Scientist: The surface this nanobody covers, on a Sphingomonas phage tail terminator protein, spans a helical stretch and neighbouring strands.

The target sequence is: MHLALSPVVEQLKQGGYRNVEGLLEFADLREAPRAMPYLAVVPISEDAEGNKLSGRRDQLVYAGLSIMIVLDASRRHTAGIAEDVKTETDRVKDIVVGWTHPEASRPFDYRGGRLVQRLSSAGGSAVVWEVRVMAPYHLRKAS

The starting binder is: DVQLQASGGGSVQAGGSLRLSCVASQNIDDFLWLGWYRQVPGSQRERVALIANEFPYYAGSVEGRFTISRDNAKNSIYLQMNNLKPEDSAVYYCRAGLFLSYWGQGTQVTVSS

Modelled complex:
Amino acid sequence: MHLALSPVVEQLKQGGYRNVEGLLEFADLREAPRAMPYLAVVPISEDAEGNKLSGRRDQLVYAGLSIMIVLDASRRHTAGIAEDVKTETDRVKDIVVGWTHPEASRPFDYRGGRLVQRLSSAGGSAVVWEVRVMAPYHLRKAS
Amino acid sequence: DVQLQASGGGSVQAGGSLRLSCVASQNIDDFLWLGWYRQVPGSQRERVALIANEFPYYAGSVEGRFTISRDNAKNSIYLQMNNLKPEDSAVYYCRAGLFLSYWGQGTQVTVSS
């Protein structure tokens, strides 16, 4: 079980992003989004510590999420694209890193970023950048 | 470019099972998103199942009956379809990637009542 994506989407929207969607909405796109910047929230990992309790279950689970940032590159030279990437990745970090998801036990930590993809089409080009974050939650059951 | 070859379709009676396979021409380890979609003539292609890294997601109509999986060593994506219904009849397409995505050619699944 992973952290629900909708609180992250809403946090990014409250931070000023207009075009933010979760994995399933993002997976339904037929082509690159036209309204940019466009953000997609995607789960990427869960790593659990083993249960330490006798007679009941409490496991700490580290949930990793990716925030994909799609940026227009059609009318930008290389330095302008790099500045746009820096601006948007810094903004995403400011909104999410240090924020506590309702289901998490601690705030998101930043885990890295990278260029994921360059997109080209007859109508223009875009870049996709990833910001990775991680937060723990508790998986609890009575025995 | 990555080429995807879908197979495993066929005709079955309702309640039956099929396993679809999709083999990639290149290593799929780096693809974060792998999926199966289906389409009936005259309709939009719809998402059936998606695996984002290790996390599967299913359309509500197939949840509990279908299982998506990947085998990176074989560069393959699978869809195990159990308890098939006539409304599952469609051409099934595999997909790798989301923005720049690669699609299989499709495999026909026909479920008779």

Colleague: Every structure and binding effect here is a computed prediction, not a measurement. Numbering is sequential along each chain, without an antibody scheme. Each variant is built on the best design so far, the reference.

Scientist: What does R to W at binder position 95 do to the complex? In CDR3, R95 hydrogen-bonds to the target's A27 backbone.

Colleague: It greatly weakens predicted binding, leaving no reliable pose. Tryptophan probably cannot reproduce arginine's long, flexible reach to that backbone.

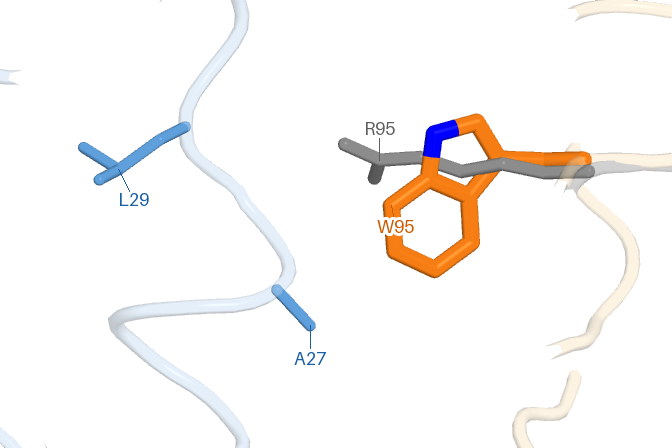
R to W at position 95, overlaid on the earlier pose near target A27 and L29, with the old side chain gray, the new orange and target residues blue. Each close-up shows one of several predicted models, with close polar atoms joined by dashes; the text goes by what most predictions agree on, which may be fewer bonds.

Scientist: True or false: L to F at position 32 changes little? This CDR1 leucine grazes target M68, R114 and E130.

Colleague: False; predicted binding deteriorates, and the binder's placement becomes uncertain. A large hydrophobic ring may suit this partly charged patch poorly.

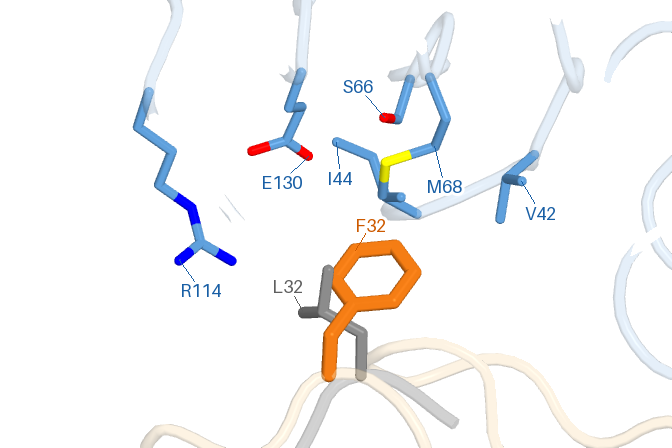
L to F at position 32, near target M68, R114 and E130.

Scientist: F55 in CDR2 lies along target strand residues P43 to E46. Is binding preserved with F to W there?

Colleague: Essentially, the prediction says, and the reference stays. Tryptophan covers I44 to E46, though not P43, so another large ring seems adequate.

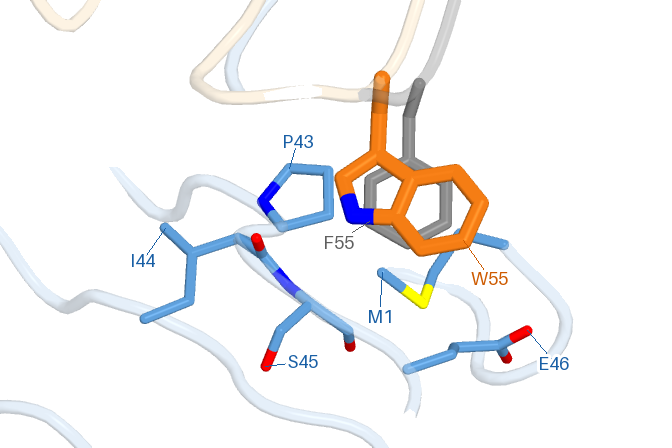
F to W at position 55, beside target P43 to E46.

Scientist: How would L to Y at position 32 with Y to R at position 57 fare? L32 makes only light contacts; Y57 in CDR2 rests against target L23, L24 and P43.

Colleague: Likely far worse than the reference, with no dependable pose. Putting charge against hydrophobic residues could explain it, but either mutation may contribute.

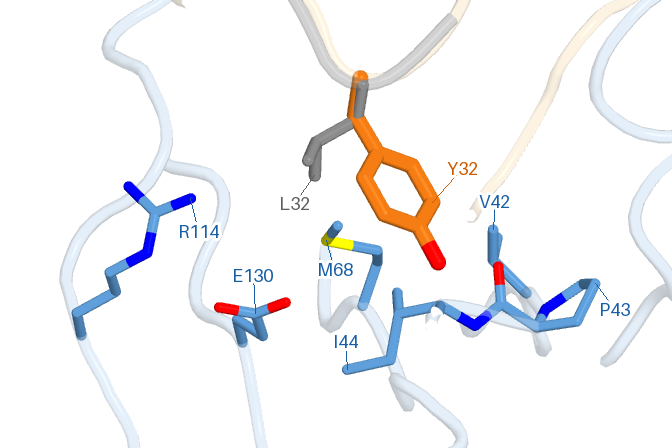
L to Y at position 32, overlaid on the earlier pose near target M68, R114 and E130.

Scientist: True or false: L to Q at both positions 32 and 100 boosts affinity? L32 skims the strands, while L100 in CDR3 meets target Q117 through packing and a backbone hydrogen bond.

Colleague: True, predicted affinity rises, making this the reference. Q32 brushes target M68, V116 and E130; Q100 brushes Q117, L119 and S120. Binder N53 switches its backbone partner from target I44 to P43. Polar side chains may suit these light contacts, though this variant cannot apportion credit.

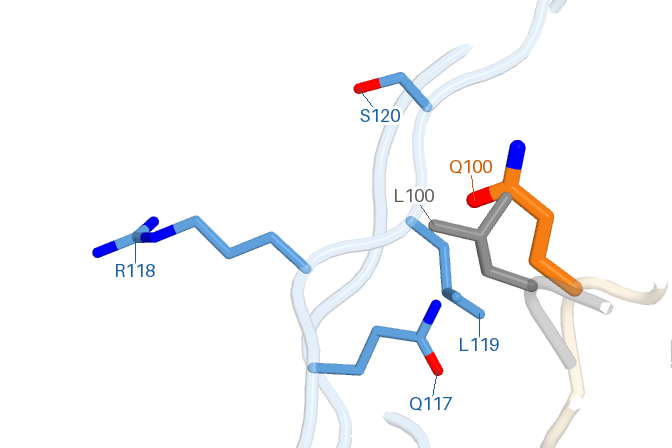
L to Q at position 100, near target Q117, L119 and S120.

Scientist: Is A to Q at position 52 with F to E at position 55 bad news? In CDR2, A52 touches target L23, and F55 covers P43 to E46.

Colleague: Yes, very bad news for predicted binding; no convincing pose emerges. Crowding at 52 or losing the ring at 55 could be responsible.

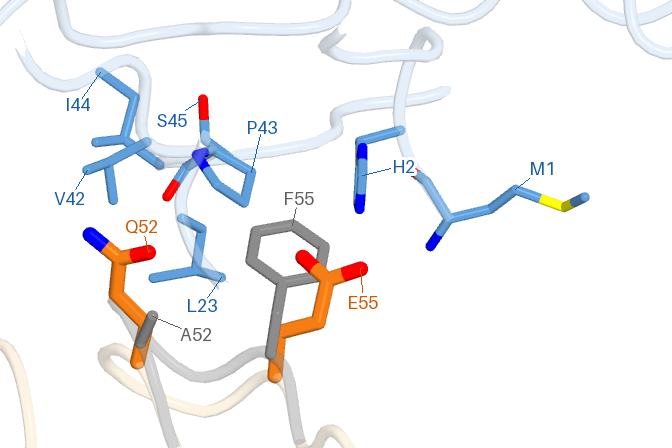
A to Q at position 52 and F to E at position 55, overlaid on the earlier pose near target L23 and P43 to S45.

Scientist: What does N to Q at position 53 do? This CDR2 asparagine bonds to the target's P43 backbone and leans on I44.

Colleague: It weakens the modelled complex. Glutamine keeps I44 but loses the hydrogen bond, and binder A52 leaves target L23. The longer side chain probably misplaces the amide.

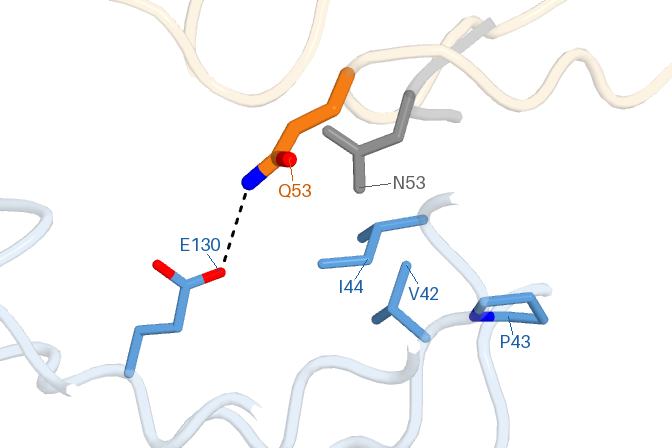
N to Q at position 53, beside target P43 and I44.

Scientist: True or false: W to F at position 33 with Q to L at position 100 changes little? W33 in CDR1 contacts target L23; Q100 skims Q117, L119 and S120.

Colleague: False; predicted binding improves, and both mutations carry forward. F33 reaches target L23, V42 and M68, while L100 only grazes Q117 and L119. The smaller ring may fit better, but this pair doesn't isolate it.

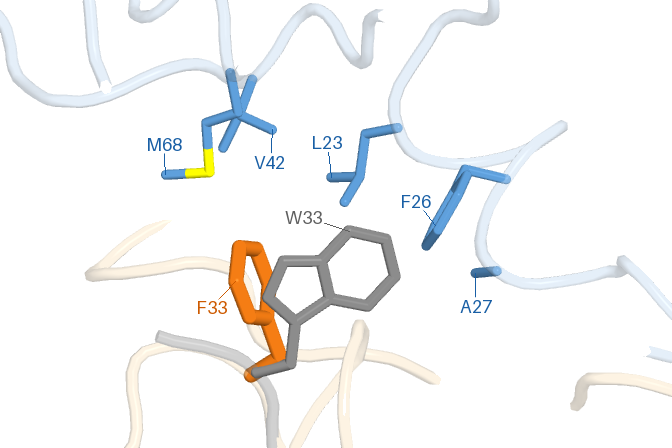
W to F at position 33, among target L23, V42 and M68.

Scientist: Is binding preserved with Y to W at position 57, where tyrosine touches target L23, L24 and P43?

Colleague: No, it is predicted to fall sharply. Tryptophan retains only L24, and binder L98 loses target A27. The extra bulk probably disturbs the fit against the helix.

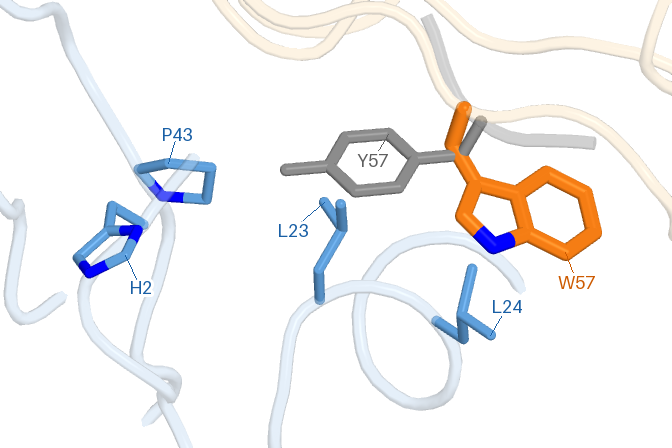
Y to W at position 57, near target L23, L24 and P43.

Scientist: How would Q to P at position 32 with F to N at position 55 fare? Q32 brushes target M68 and V116; F55 covers P43 to E46.

Colleague: Likely far worse. P32 presses against target V116 and N55 bonds to the I44 backbone, but the pose shifts. Binder Y37 loses its hydrogen bond to target A27, and binder R45 approaches the like-charged target R30. A constrained backbone or the missing ring might be the cause.

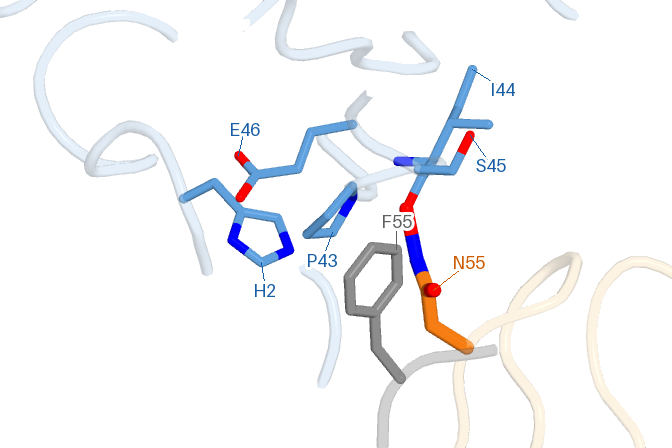
F to N at position 55, beside target P43 to E46.

Scientist: True or false: F to H at position 55 alone, on that same strand, boosts affinity?

Colleague: False; computed affinity drops. Histidine makes no lasting contact, and binder Y57 loses target P43. Since tryptophan is tolerated, the strand seems to favor a larger, more hydrophobic ring than histidine's.

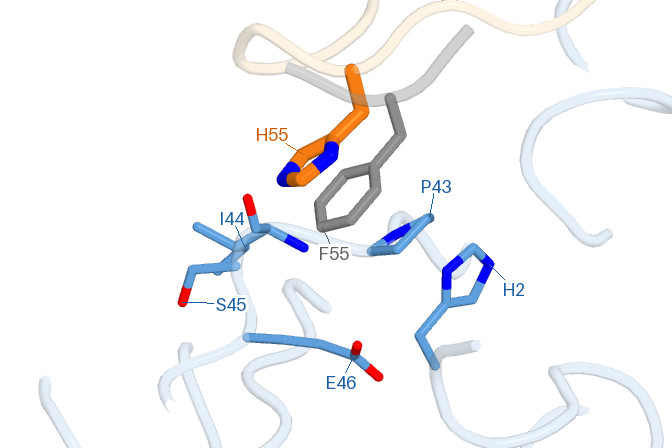
F to H at position 55, near target P43 to E46.

Scientist: Is P to T at position 56 bad news? This CDR2 proline has no consistent target contact.

Colleague: No, it's good news for predicted binding, and becomes the reference. Threonine has none either, so contacts don't explain the gain. Perhaps removing proline relaxes the loop.

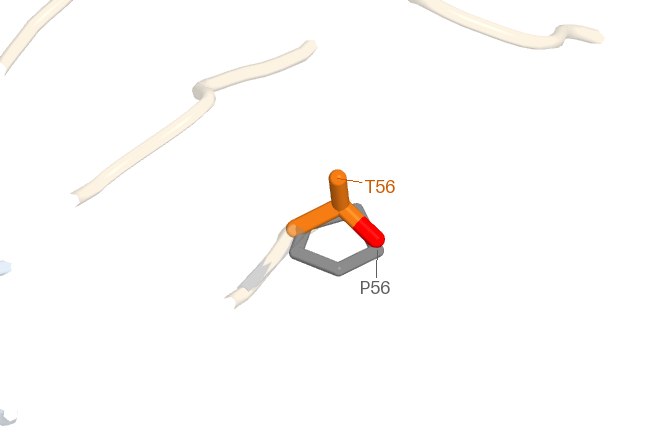
P to T at position 56, with no target residue close enough to draw.

Scientist: What does F to W at position 33 do by itself? F33 sits against target L23, V42 and M68.

Colleague: It weakens predicted binding. Tryptophan keeps V42 and M68 but loses L23. This isolated reversal suggests phenylalanine fits that hydrophobic patch better.

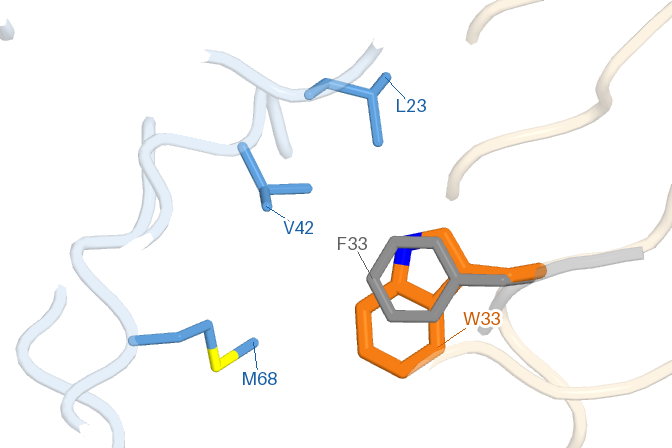
F to W at position 33, among target L23, V42 and M68.

Scientist: True or false: L to P at position 50 changes little? This CDR2 leucine rests on target L23.

Colleague: False; modelled binding deteriorates greatly. Proline loses that contact, while binder Y57 and L98 lose target L24 and A27, respectively. Lacking a backbone NH, proline may also distort the binder's strand.

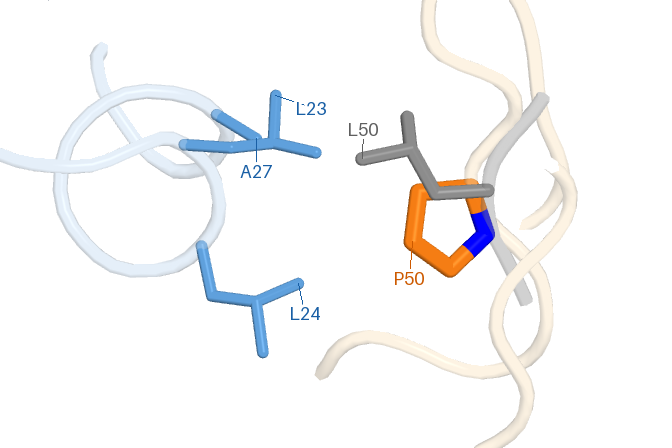
L to P at position 50, near target L23, L24 and A27.

Scientist: Is binding preserved with F to S at position 55 and F to I at position 99? F55 covers target M1 and P43 to E46; F99 in CDR3 contacts F26, A40, M68, V70, L119 and V128.

Colleague: No, predicted binding is greatly reduced. S55 merely grazes M1, and I99 loses A40 and M68. Both smaller side chains give up packing, so both may contribute.

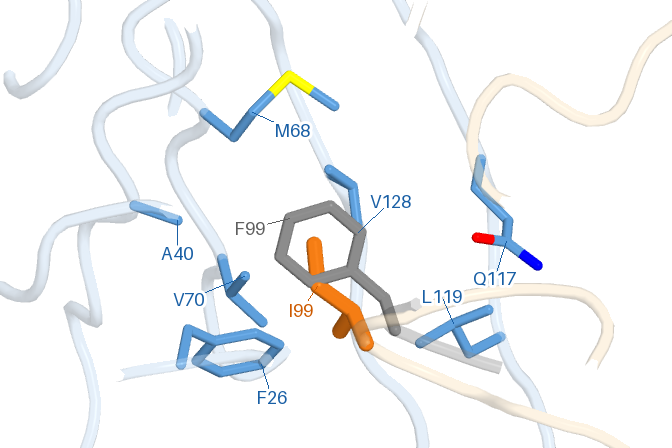
F to I at position 99, among target F26, A40, M68, V70, L119 and V128.

Scientist: How would Q to L at position 32 fare alone? Q32 lightly touches target M68, R114, V116 and E130.

Colleague: Likely worse than the reference. Leucine settles against target F26 and M68, but binder F33 trades V42 and M68 for F26 and A27, and binder Y37 loses its hydrogen bond. The added hydrophobic contact seems to displace more useful ones.

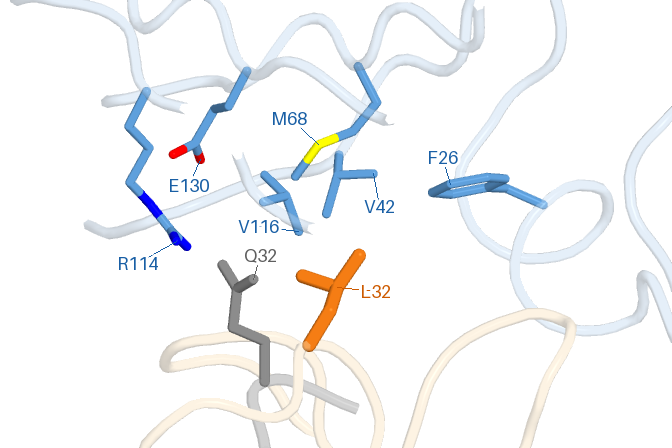
Q to L at position 32, near target F26, M68, R114 and E130.

Scientist: True or false: E to Y at position 54 boosts affinity? This CDR2 glutamate lies against target S45.

Colleague: False; expected affinity falls steeply. Tyrosine only skims target I44, and binder L98 loses target A27, despite new contacts elsewhere. The bulky ring may not fit beside the strand.

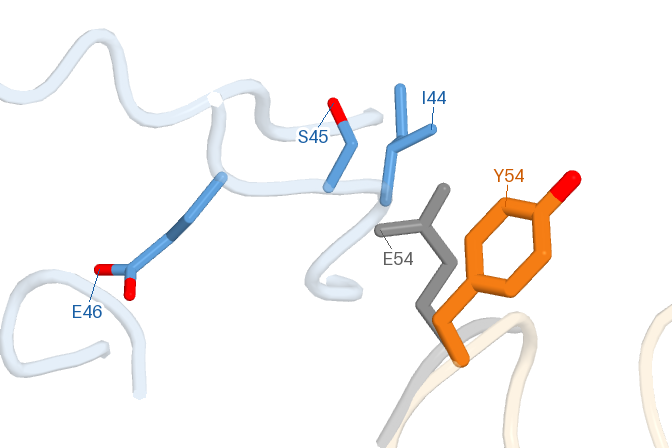
E to Y at position 54, beside target I44, S45 and E46.

Scientist: Which design comes out best?

Colleague: The one carrying L to Q at position 32, W to F at position 33 and P to T at position 56. It has a confidently modelled interface and is predicted to bind far better than the start.

Its sequence is: DVQLQASGGGSVQAGGSLRLSCVASQNIDDFQFLGWYRQVPGSQRERVALIANEFTYYAGSVEGRFTISRDNAKNSIYLQMNNLKPEDSAVYYCRAGLFLSYWGQGTQVTVSS

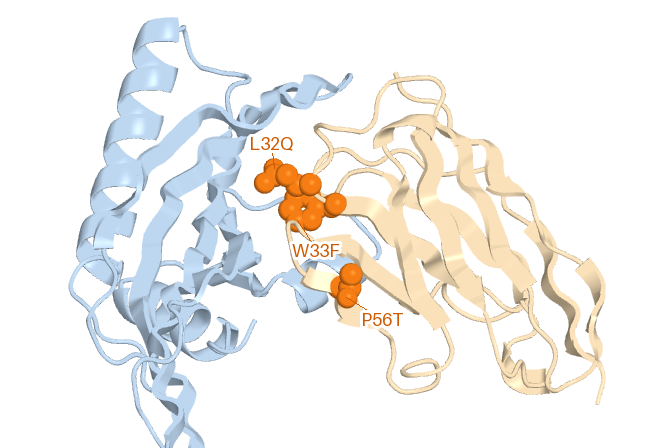
The whole final complex, with the target pale blue, the binder pale orange and side chains differing from the start as orange spheres.

Scientist: So what does this target want from a binder?

Colleague: The predictions favor well-sized aromatic rings: binder F33 against target L23, V42 and M68, phenylalanine or tryptophan at 55 along the strand, and Y57 against L23 and L24. Binder F99 fills a broad hydrophobic patch, while L50, A52 and L98 cover the helix.

Polar contacts complete the modelled interface. Binder Y37 and R95 bond to the target's A27 backbone, binder N53 bonds to the P43 backbone, and binder R47 forms a salt bridge with target D28. Glutamine is favored at 32, and threonine over proline at 56.

The predictions argue against tryptophan at 33, 57 or 95, leucine or phenylalanine at 32, proline at 50, a longer amide at 53, tyrosine at 54, and smaller polar residues at 55.